The target is a bacterial Sel1 repeat family protein.

Target sequence: MKRQELPDYKEKQRILHLDRTDPAALSALGDRYLAAGRIADAVECFGRGNDADRLRAILARAEEEGDVQFFLQAVKALGREATGEEWNRLGEQALRRGRLTFARHAFEKSGNAEGLRLVHEAVRAIADGGGVS

Starting nanobody (VHH), numbered sequentially along the chain: QVQLQESGGGLVQAGGSLRLSCAASGNISRIIEMGWYRQAPGKERELVAGITFSGRTNYADSVKGRFTISRDNAKNTVYLQMNSLKPEDTAVYYCAVEVFVPTGGFELYEYWGQGTQVTVSS

Predicted complex (target, then binder):
């Protein structure tokens, strides 16, 4: 076993749920998942290992990308609800990336009326400009 | 089209203050963010401060605690309050806006002011 491979599903579940699994080992496994582009698996490792610093880094990246899925996973792993300000940041980034359904959802959660107006304007403009052919 | 009118630059002694203003007109209902950039001689243009339609602000590390960006939504005007000015703050300051443009799809455009000189003497 000289070359390190990522654990399969069963082995991952065993590692995550063993009482004696060292939090540092969970963080190291999470880093390996991040390097492989497996963000959801990394979040599970960091959540079980209580690695709040890495979870906050994933959260910040998800906000920047407007990625509601990873945002919600990271917040859940941190054991808290998203703040209105976090929903506004997510909504603003989602709007910038043209993810209008995500942006609407985020601004509904934050109660941002101006954000909802901008989403409605974008939806209307696309319908008006893109409808023919 | 968004037109930008900047004002408030000038010469000030170190430790002094200036307040920059930028009024936006035209198709302003689609502005996502307004902000200030600066460019010193021989340097790249850098973000100084920005404020989104939600009121969220961001600042360059070099100006945090000294500069404050604010927005008057009724006038579509953004302000930059610059306190505790240093000679290193000497630059041309540009107002910029990021706008959603709906033609042919969803696109973002930037419009820029002409710039206003801020000079901080020792």
């Amino acid at each position: 076993m000289k070359r390190q491979e990522l654990p399969d599903y069963k082995e991952k579940q065993r590692i995550l749920h063993l009482d004696r699994t060292d939090p540092a080992a969970l963080s190291a496994l999470g880093d390996r998942y991040l390097a492989a582009g497996r963000i959801a698996d990394a979040v599970e490792c960091f959540g079980r290992g209580n690695d709040a610093d890495r979870l906050r880094a994933i959260l910040a990246r998800a906000e920047e990308e407007g990625d509601v899925q990873f945002f919600l996973q990271a917040v859940k792993a941190l054991g808290r609800e998203a703040t209105g300000e976090e929903w506004n940041r997510l909504g603003e980034q989602a709007l910038r990336r043209g993810r209008l359904t995500f942006a609407r959802h985020a601004f509904e959660k934050s109660g941002n009326a101006e954000g909802l107006r901008l989403v409605h304007e974008a939806v209307r403009a696309i319908a008006d400009g893109g409808g023919v052919s | 089209q968004v037109q930008l009118q900047e004002s408030g630059g000038g010469l000030v002694q170190a430790g002094g203050s200036l307040r920059l203003s930028c009024a936006a007109s035209g198709n302003i209902s689609r502005i996502i963010e307004m902000g200030w950039y600066r460019q010193a001689p021989g340097k790249e243009r850098e973000l100084v401060a920005g404020i989104t339609f939600s009121g969220r602000t961001n600042y360059a590390d070099s100006v945090k605690g000294r500069f404050t960006i604010s927005r008057d939504n009724a006038k579509n005007t953004v302000y930059l309050q610059m306190n505790s000015l240093k000679p290193e703050d000497t630059a041309v300051y540009y107002c910029a806006v990021e706008v959603f443009v709906p033609t042919g799809g969803f696109e973002l455009y930037e419009y820029w002011g002409q710039g206003t000189q801020v000079t901080v003497s020792s």

Structures and outcomes alike are computed predictions, with no assay behind them.

## Variant 1

Predicted affinity for the binder with Arg56 to Thr in CDR2 and Phe106 to Leu in CDR3 goes down. Neither this variant nor the starting design is placed reliably on the target, so contacts cannot explain the drop. The starting design remains the parent sequence.

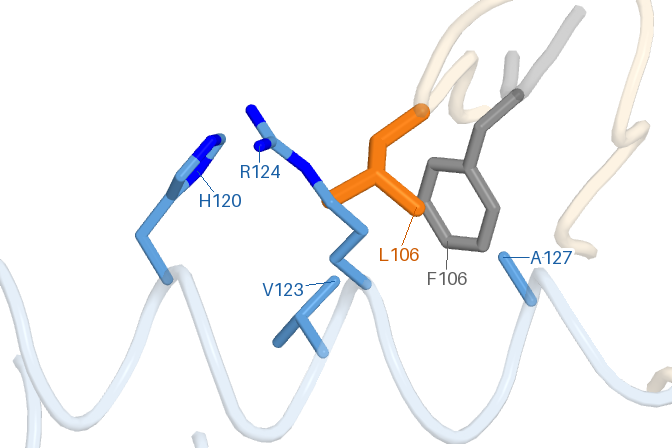
Phe106 to Leu near target His120, Val123 and Arg124, with the old binder overlaid on the new pose (old side chain gray, new orange, target residues blue). Only one of the repeated predictions is pictured each time, with dashes for its possible hydrogen bonds; the text goes by what most predictions agree on, which may be fewer bonds.

## Variant 2

The variant with Pro102 to Met and Phe106 to Leu, both in CDR3, is seemingly a weaker binder when modelled with the target. Its placement is also uncertain, and neither replacement is kept.

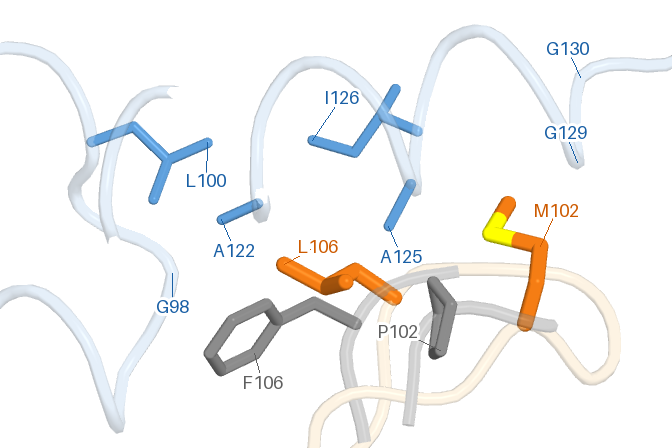
Phe106 to Leu and Pro102 to Met, with target Leu100, Ala122, Ala125 and Ile126.

## Variant 3

With Ser29 to Ala and Ile31 to Tyr in CDR1, plus Glu98 to Ile in CDR3, predicted binding roughly stays put. These more hydrophobic side chains yield no dependable binding mode, and the parent sequence stands.

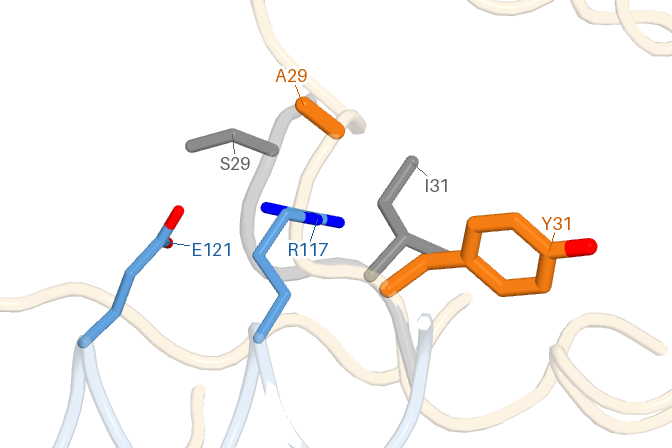
Ser29 to Ala and Ile31 to Tyr, with target Arg117 and Glu121.

## Variant 4

Computationally, the binder carrying Phe53 to Tyr and Arg56 to Gln binds less favorably than the parent sequence. CDR2 gains a hydroxyl and loses a positive charge, but the complex is too uncertain to show which matters. Both are dropped.

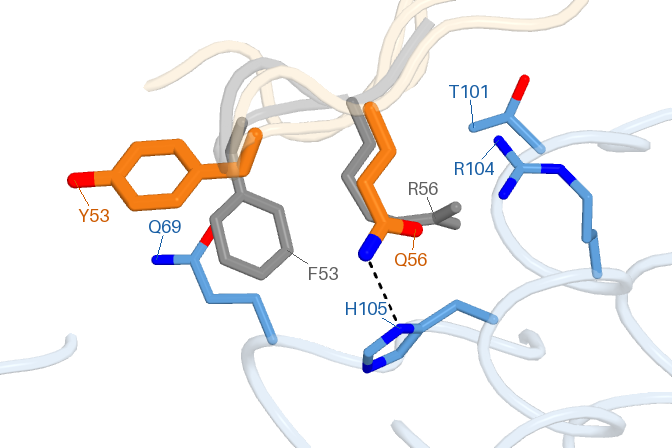
Phe53 to Tyr and Arg56 to Gln near target Gln69, Thr101, Arg104 and His105, with the old binder overlaid on the new pose.

## Variant 5

For Ile32 to Pro in CDR1, with Phe100 to Val and Phe106 to Trp in CDR3, predicted binding is lower. There are again no trustworthy contacts to interpret, and the parent sequence is unchanged.

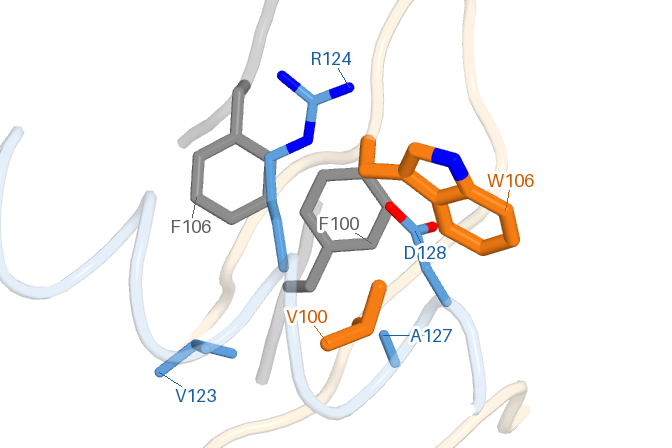
Phe106 to Trp and Phe100 to Val near target Val123, Arg124 and Asp128, with the old binder overlaid on the new pose.

## Variant 6

What Thr52 to Ser and Phe53 to Ser do to predicted binding is reduce it. Both shrink CDR2 side chains, but without a settled orientation the cause stays open. Neither carries forward.

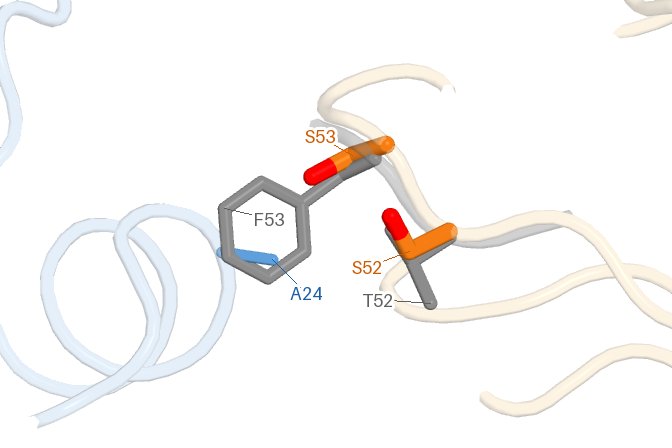
Phe53 to Ser and Thr52 to Ser near target Ala24, with the old binder overlaid on the new pose.

## Variant 7

Predicted affinity for the variant with Val99 to Thr and Phe106 to Tyr, both in CDR3, goes up, and it becomes the parent sequence. The binder now has a credible position on the target. Its Tyr106 lies against target Leu95, Gly98, Ala122 and Ile126 and hydrogen bonds to the Leu95 backbone.

Tyrosine plausibly fits because its ring covers nonpolar surface while its hydroxyl offers a bond that Phe, Leu and Trp cannot make in the same way. Binder Thr99 has no consistent contact, but an indirect contribution cannot be excluded.

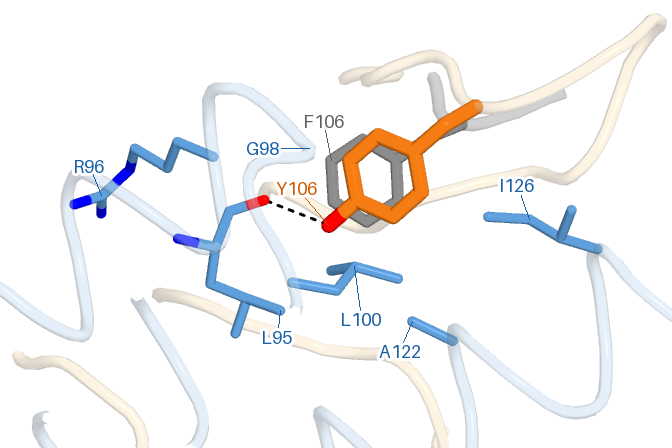
Phe106 to Tyr, with target Leu95, Gly98, Ala122 and Ile126.

## Variant 8

The variant with Pro102 to Val, Thr103 to Val and Leu108 to Thr, modelled in complex, is seemingly a stronger binder. All three CDR3 replacements are kept.

Binder Pro102 touches only target Ala125, whereas Val102 also reaches Ile126. Binder Thr108 rests against target Arg96 as the leucine does, and position 103 makes no lasting contact in either form. Binder Tyr106 also picks up target Arg97. Broader nonpolar packing may explain the gain, though no replacement is tested alone.

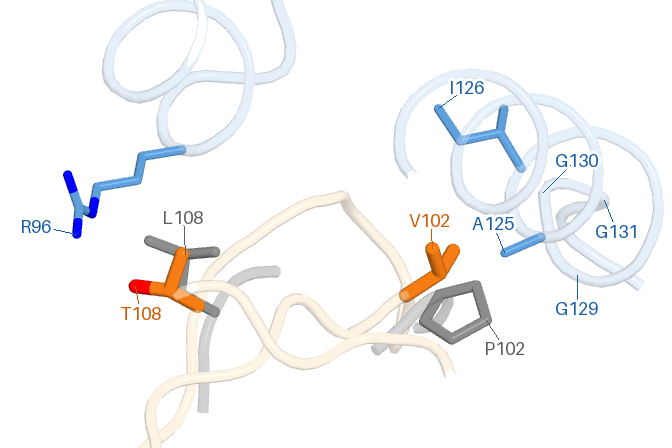
Pro102 to Val and Leu108 to Thr, with target Arg96, Ala125 and Ile126.

## Variant 9

With Phe53 to Asn and Val102 to Ile, predicted binding goes down, so the parent sequence stays. Binder Phe53 nestles among target Glu92, Leu95, Phe107, Glu114, Gly115 and Leu118. Asn53 gains a hydrogen bond to Glu114 but touches only that residue and Leu118, probably a poor trade for a well-packed ring.

Binder Ile102, though larger than valine, loses target Ile126. Packing also lapses between binder Arg30 and target Glu121, and between binder Tyr106 and target Arg97. Either replacement could contribute.

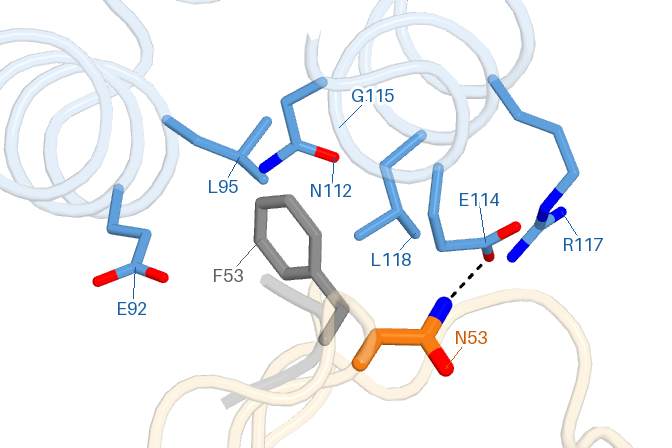
Phe53 to Asn, with target Glu92, Leu95, Glu114 and Leu118.

## Variant 10

Computationally, the binder carrying Asn58 to Lys in CDR2 and Glu107 to Arg in CDR3 binds more favorably than the parent sequence, and takes its place. Neither position engages the target consistently before or after, so contacts do not explain the gain. Both replacements make the binder more positive, which might act through long-range electrostatics or loop shape.

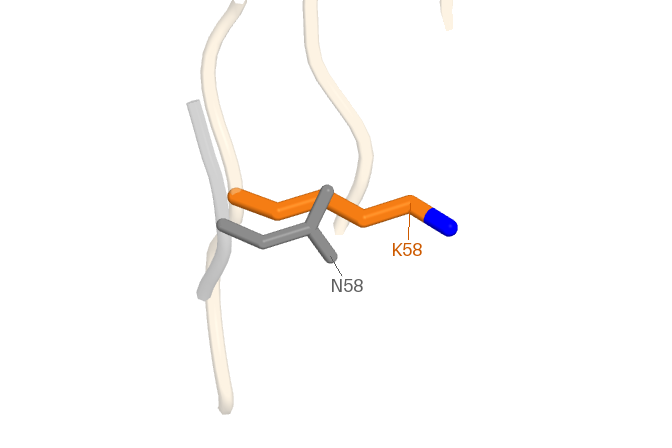
Asn58 to Lys, with no target residue near enough to draw.

## Variant 11

For Ser29 to Arg and Tyr106 to Glu, predicted binding is much lower, and both are discarded. Binder Glu106 retains neither the tyrosine's packing nor its backbone hydrogen bond, and a carboxylate probably suits that largely nonpolar patch poorly.

Binder Arg29 keeps the backbone hydrogen bond to target Arg117 and exchanges serine's hydrogen bond to target Glu121 for a salt bridge, but sits near the target's positive Arg124. Binder Arg30 meanwhile loses its own bridge to Glu121, suggesting that the arginines compete. Target Leu95 loses binder Phe53 and gains Phe100.

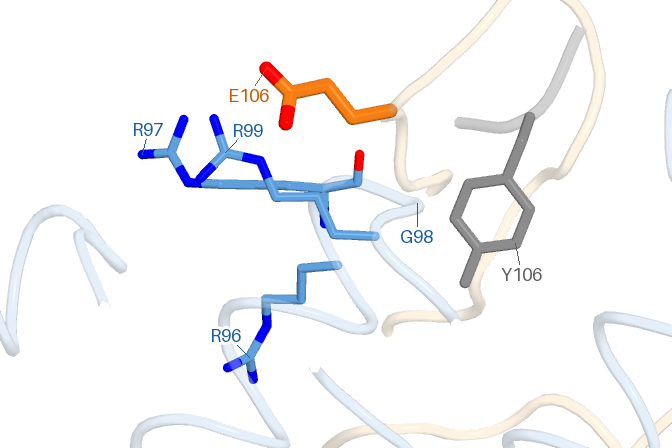
Tyr106 to Glu near target Arg96, Arg97, Gly98 and Arg99, with the old binder overlaid on the new pose.

## Variant 12

What Thr52 to Tyr and Tyr106 to Gln do to predicted binding is reduce it sharply. The variant cannot be placed reliably and is set aside. In the parent sequence, binder Thr52 touches and hydrogen bonds to target Glu92, where a bulky ring may not fit. Losing Tyr106 again accompanies a large drop, consistent with an anchoring role, although each time another replacement comes with it.

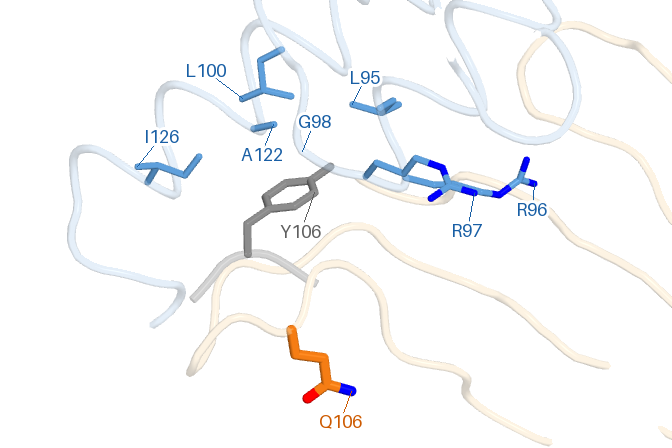
Tyr106 to Gln near target Leu95, Gly98, Ala122 and Ile126, with the variant overlaid on the earlier design's pose.

## Variant 13

Predicted affinity for the variant with Arg30 to Leu, Phe53 to Lys and Val102 to Ser falls steeply. Its binding mode is uncertain, and the parent sequence holds.

The replacements remove the charge that pairs with target Glu121, the ring that meets target Leu95, Phe107 and Leu118, and the valine that covers target Ala125, Ile126 and Gly130. Any of these losses could matter.

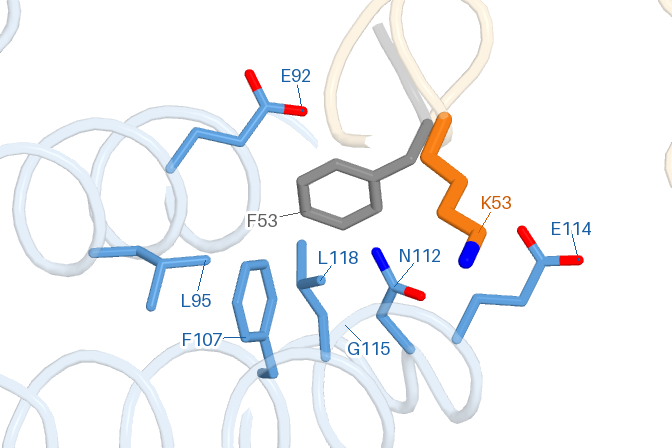
Phe53 to Lys, with target Glu92, Leu95, Phe107 and Leu118.

## Variant 14

The variant with Ile31 to Thr, Thr52 to Arg and Glu98 to Gln, modelled in complex, is seemingly a far weaker binder and is not kept. Binder position 31 only grazes target Leu118 either way.

Binder Arg52 replaces threonine's hydrogen bond to target Glu92 with a salt bridge, but brings positive charge close to target Arg96. That arginine also loses its salt bridge to binder Glu98, receiving only a hydrogen bond from Gln98, so poorer charge balance is a plausible cause. Further off, binder Ser54 loses its bond to target Asn112, and binder Tyr106 leaves target Ile126.

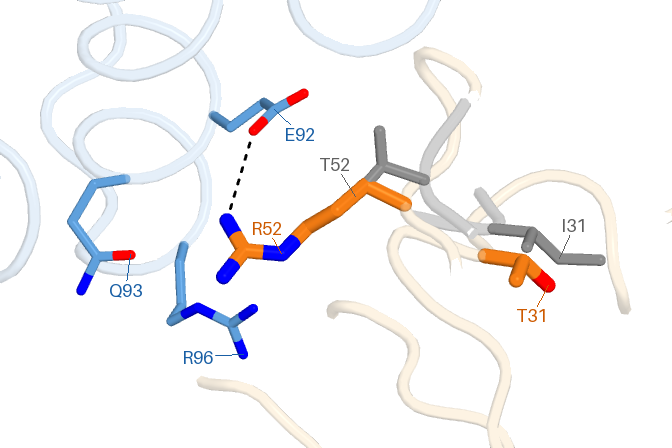
Thr52 to Arg and Ile31 to Thr, with target Glu92, Gln93 and Arg96.

## Variant 15

With Arg30 to Asn, Ser54 to Asn and Val102 to Asn, predicted binding drops a long way. No dependable complex emerges, and none is retained.

In the parent sequence, binder Ser54 fits against target Asn88 and hydrogen bonds to target Glu92 and Asn112, an arrangement that a longer side chain may upset. Asparagine also lacks the charge of binder Arg30 and the nonpolar surface of Val102.

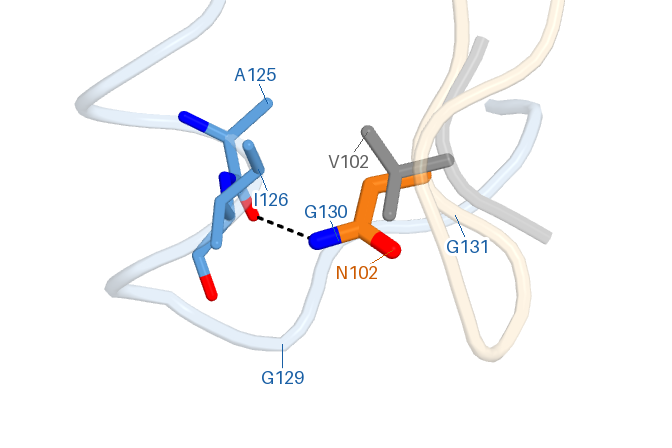
Val102 to Asn, with target Ala125, Ile126 and Gly130.

## Variant 16

Computationally, the binder carrying Ser29 to Tyr and Glu98 to Asp binds far less favorably than the parent sequence, which stands. Binder Tyr29 keeps the backbone bond to target Arg117 but lacks serine's bond to target Glu121. Binder Asp98 preserves the packing and salt bridge with target Arg96.

Elsewhere, binder Arg30 and Tyr106 lose packing against target Glu121 and Ile126 respectively, and binder Ser54 loses its bond to target Asn112. The bulkier ring or the shorter acid may shift how the whole binder sits.

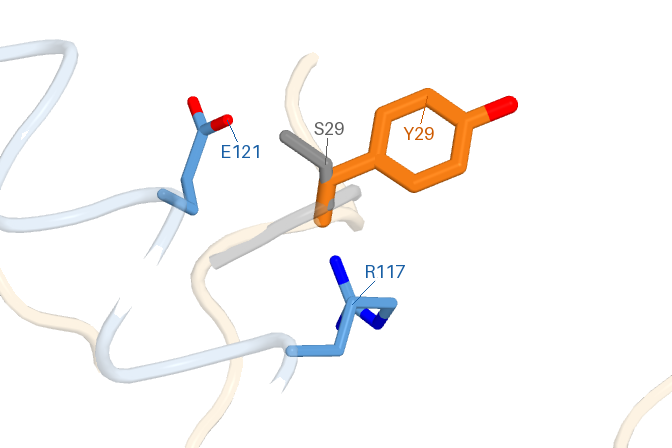
Ser29 to Tyr, with target Arg117 and Glu121.

## What the predictions favor

The best design is variant 10, predicted to bind far better than the start, with moderate confidence in its interface. It carries Asn58 to Lys, Val99 to Thr, Pro102 to Val, Thr103 to Val, Phe106 to Tyr, Glu107 to Arg and Leu108 to Thr.

Final sequence: QVQLQESGGGLVQAGGSLRLSCAASGNISRIIEMGWYRQAPGKERELVAGITFSGRTKYADSVKGRFTISRDNAKNTVYLQMNSLKPEDTAVYYCAVETFVVVGGYRTYEYWGQGTQVTVSS

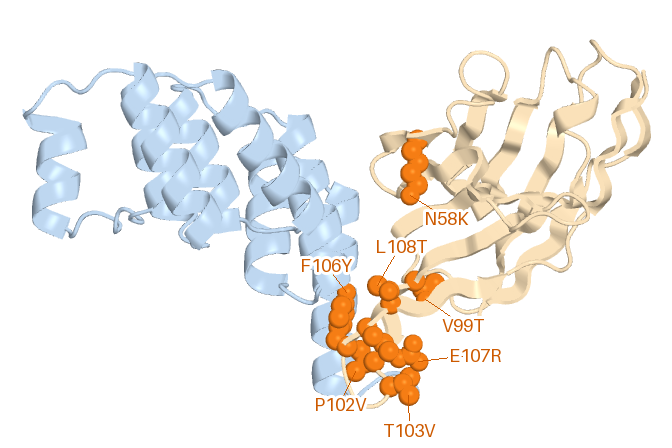
The final complex, with the target pale blue, the binder pale orange and side chains that differ from the start as orange spheres.

The predictions favor aromatic and nonpolar side chains against the target's helices, though every variant combines replacements and individual roles are inferred. Binder Tyr106 supplies a ring and a hydrogen bond at target Leu95, and binder Phe53 covers target Leu95, Phe107 and Leu118. Binder Phe100 meets target Leu118 and Ala122, while the binder's compact Val102 suits target Ala125 and Ile126.

Around this core, they favor small hydroxyl side chains and matched charges. Binder Ser29 and Arg30 engage target Glu121, binder Thr52, Ser54 and Arg56 engage target Glu92, and binder Glu33 and Glu98 pair with target Arg96.

They disfavor polar or charged replacements for binder Phe53, Val102 and Tyr106, bulkier residues at 29, 52 and 54, and loss of the charge at 30. A new salt bridge is not expected to be enough when it displaces an existing one or brings a binder arginine beside target Arg96 or Arg124.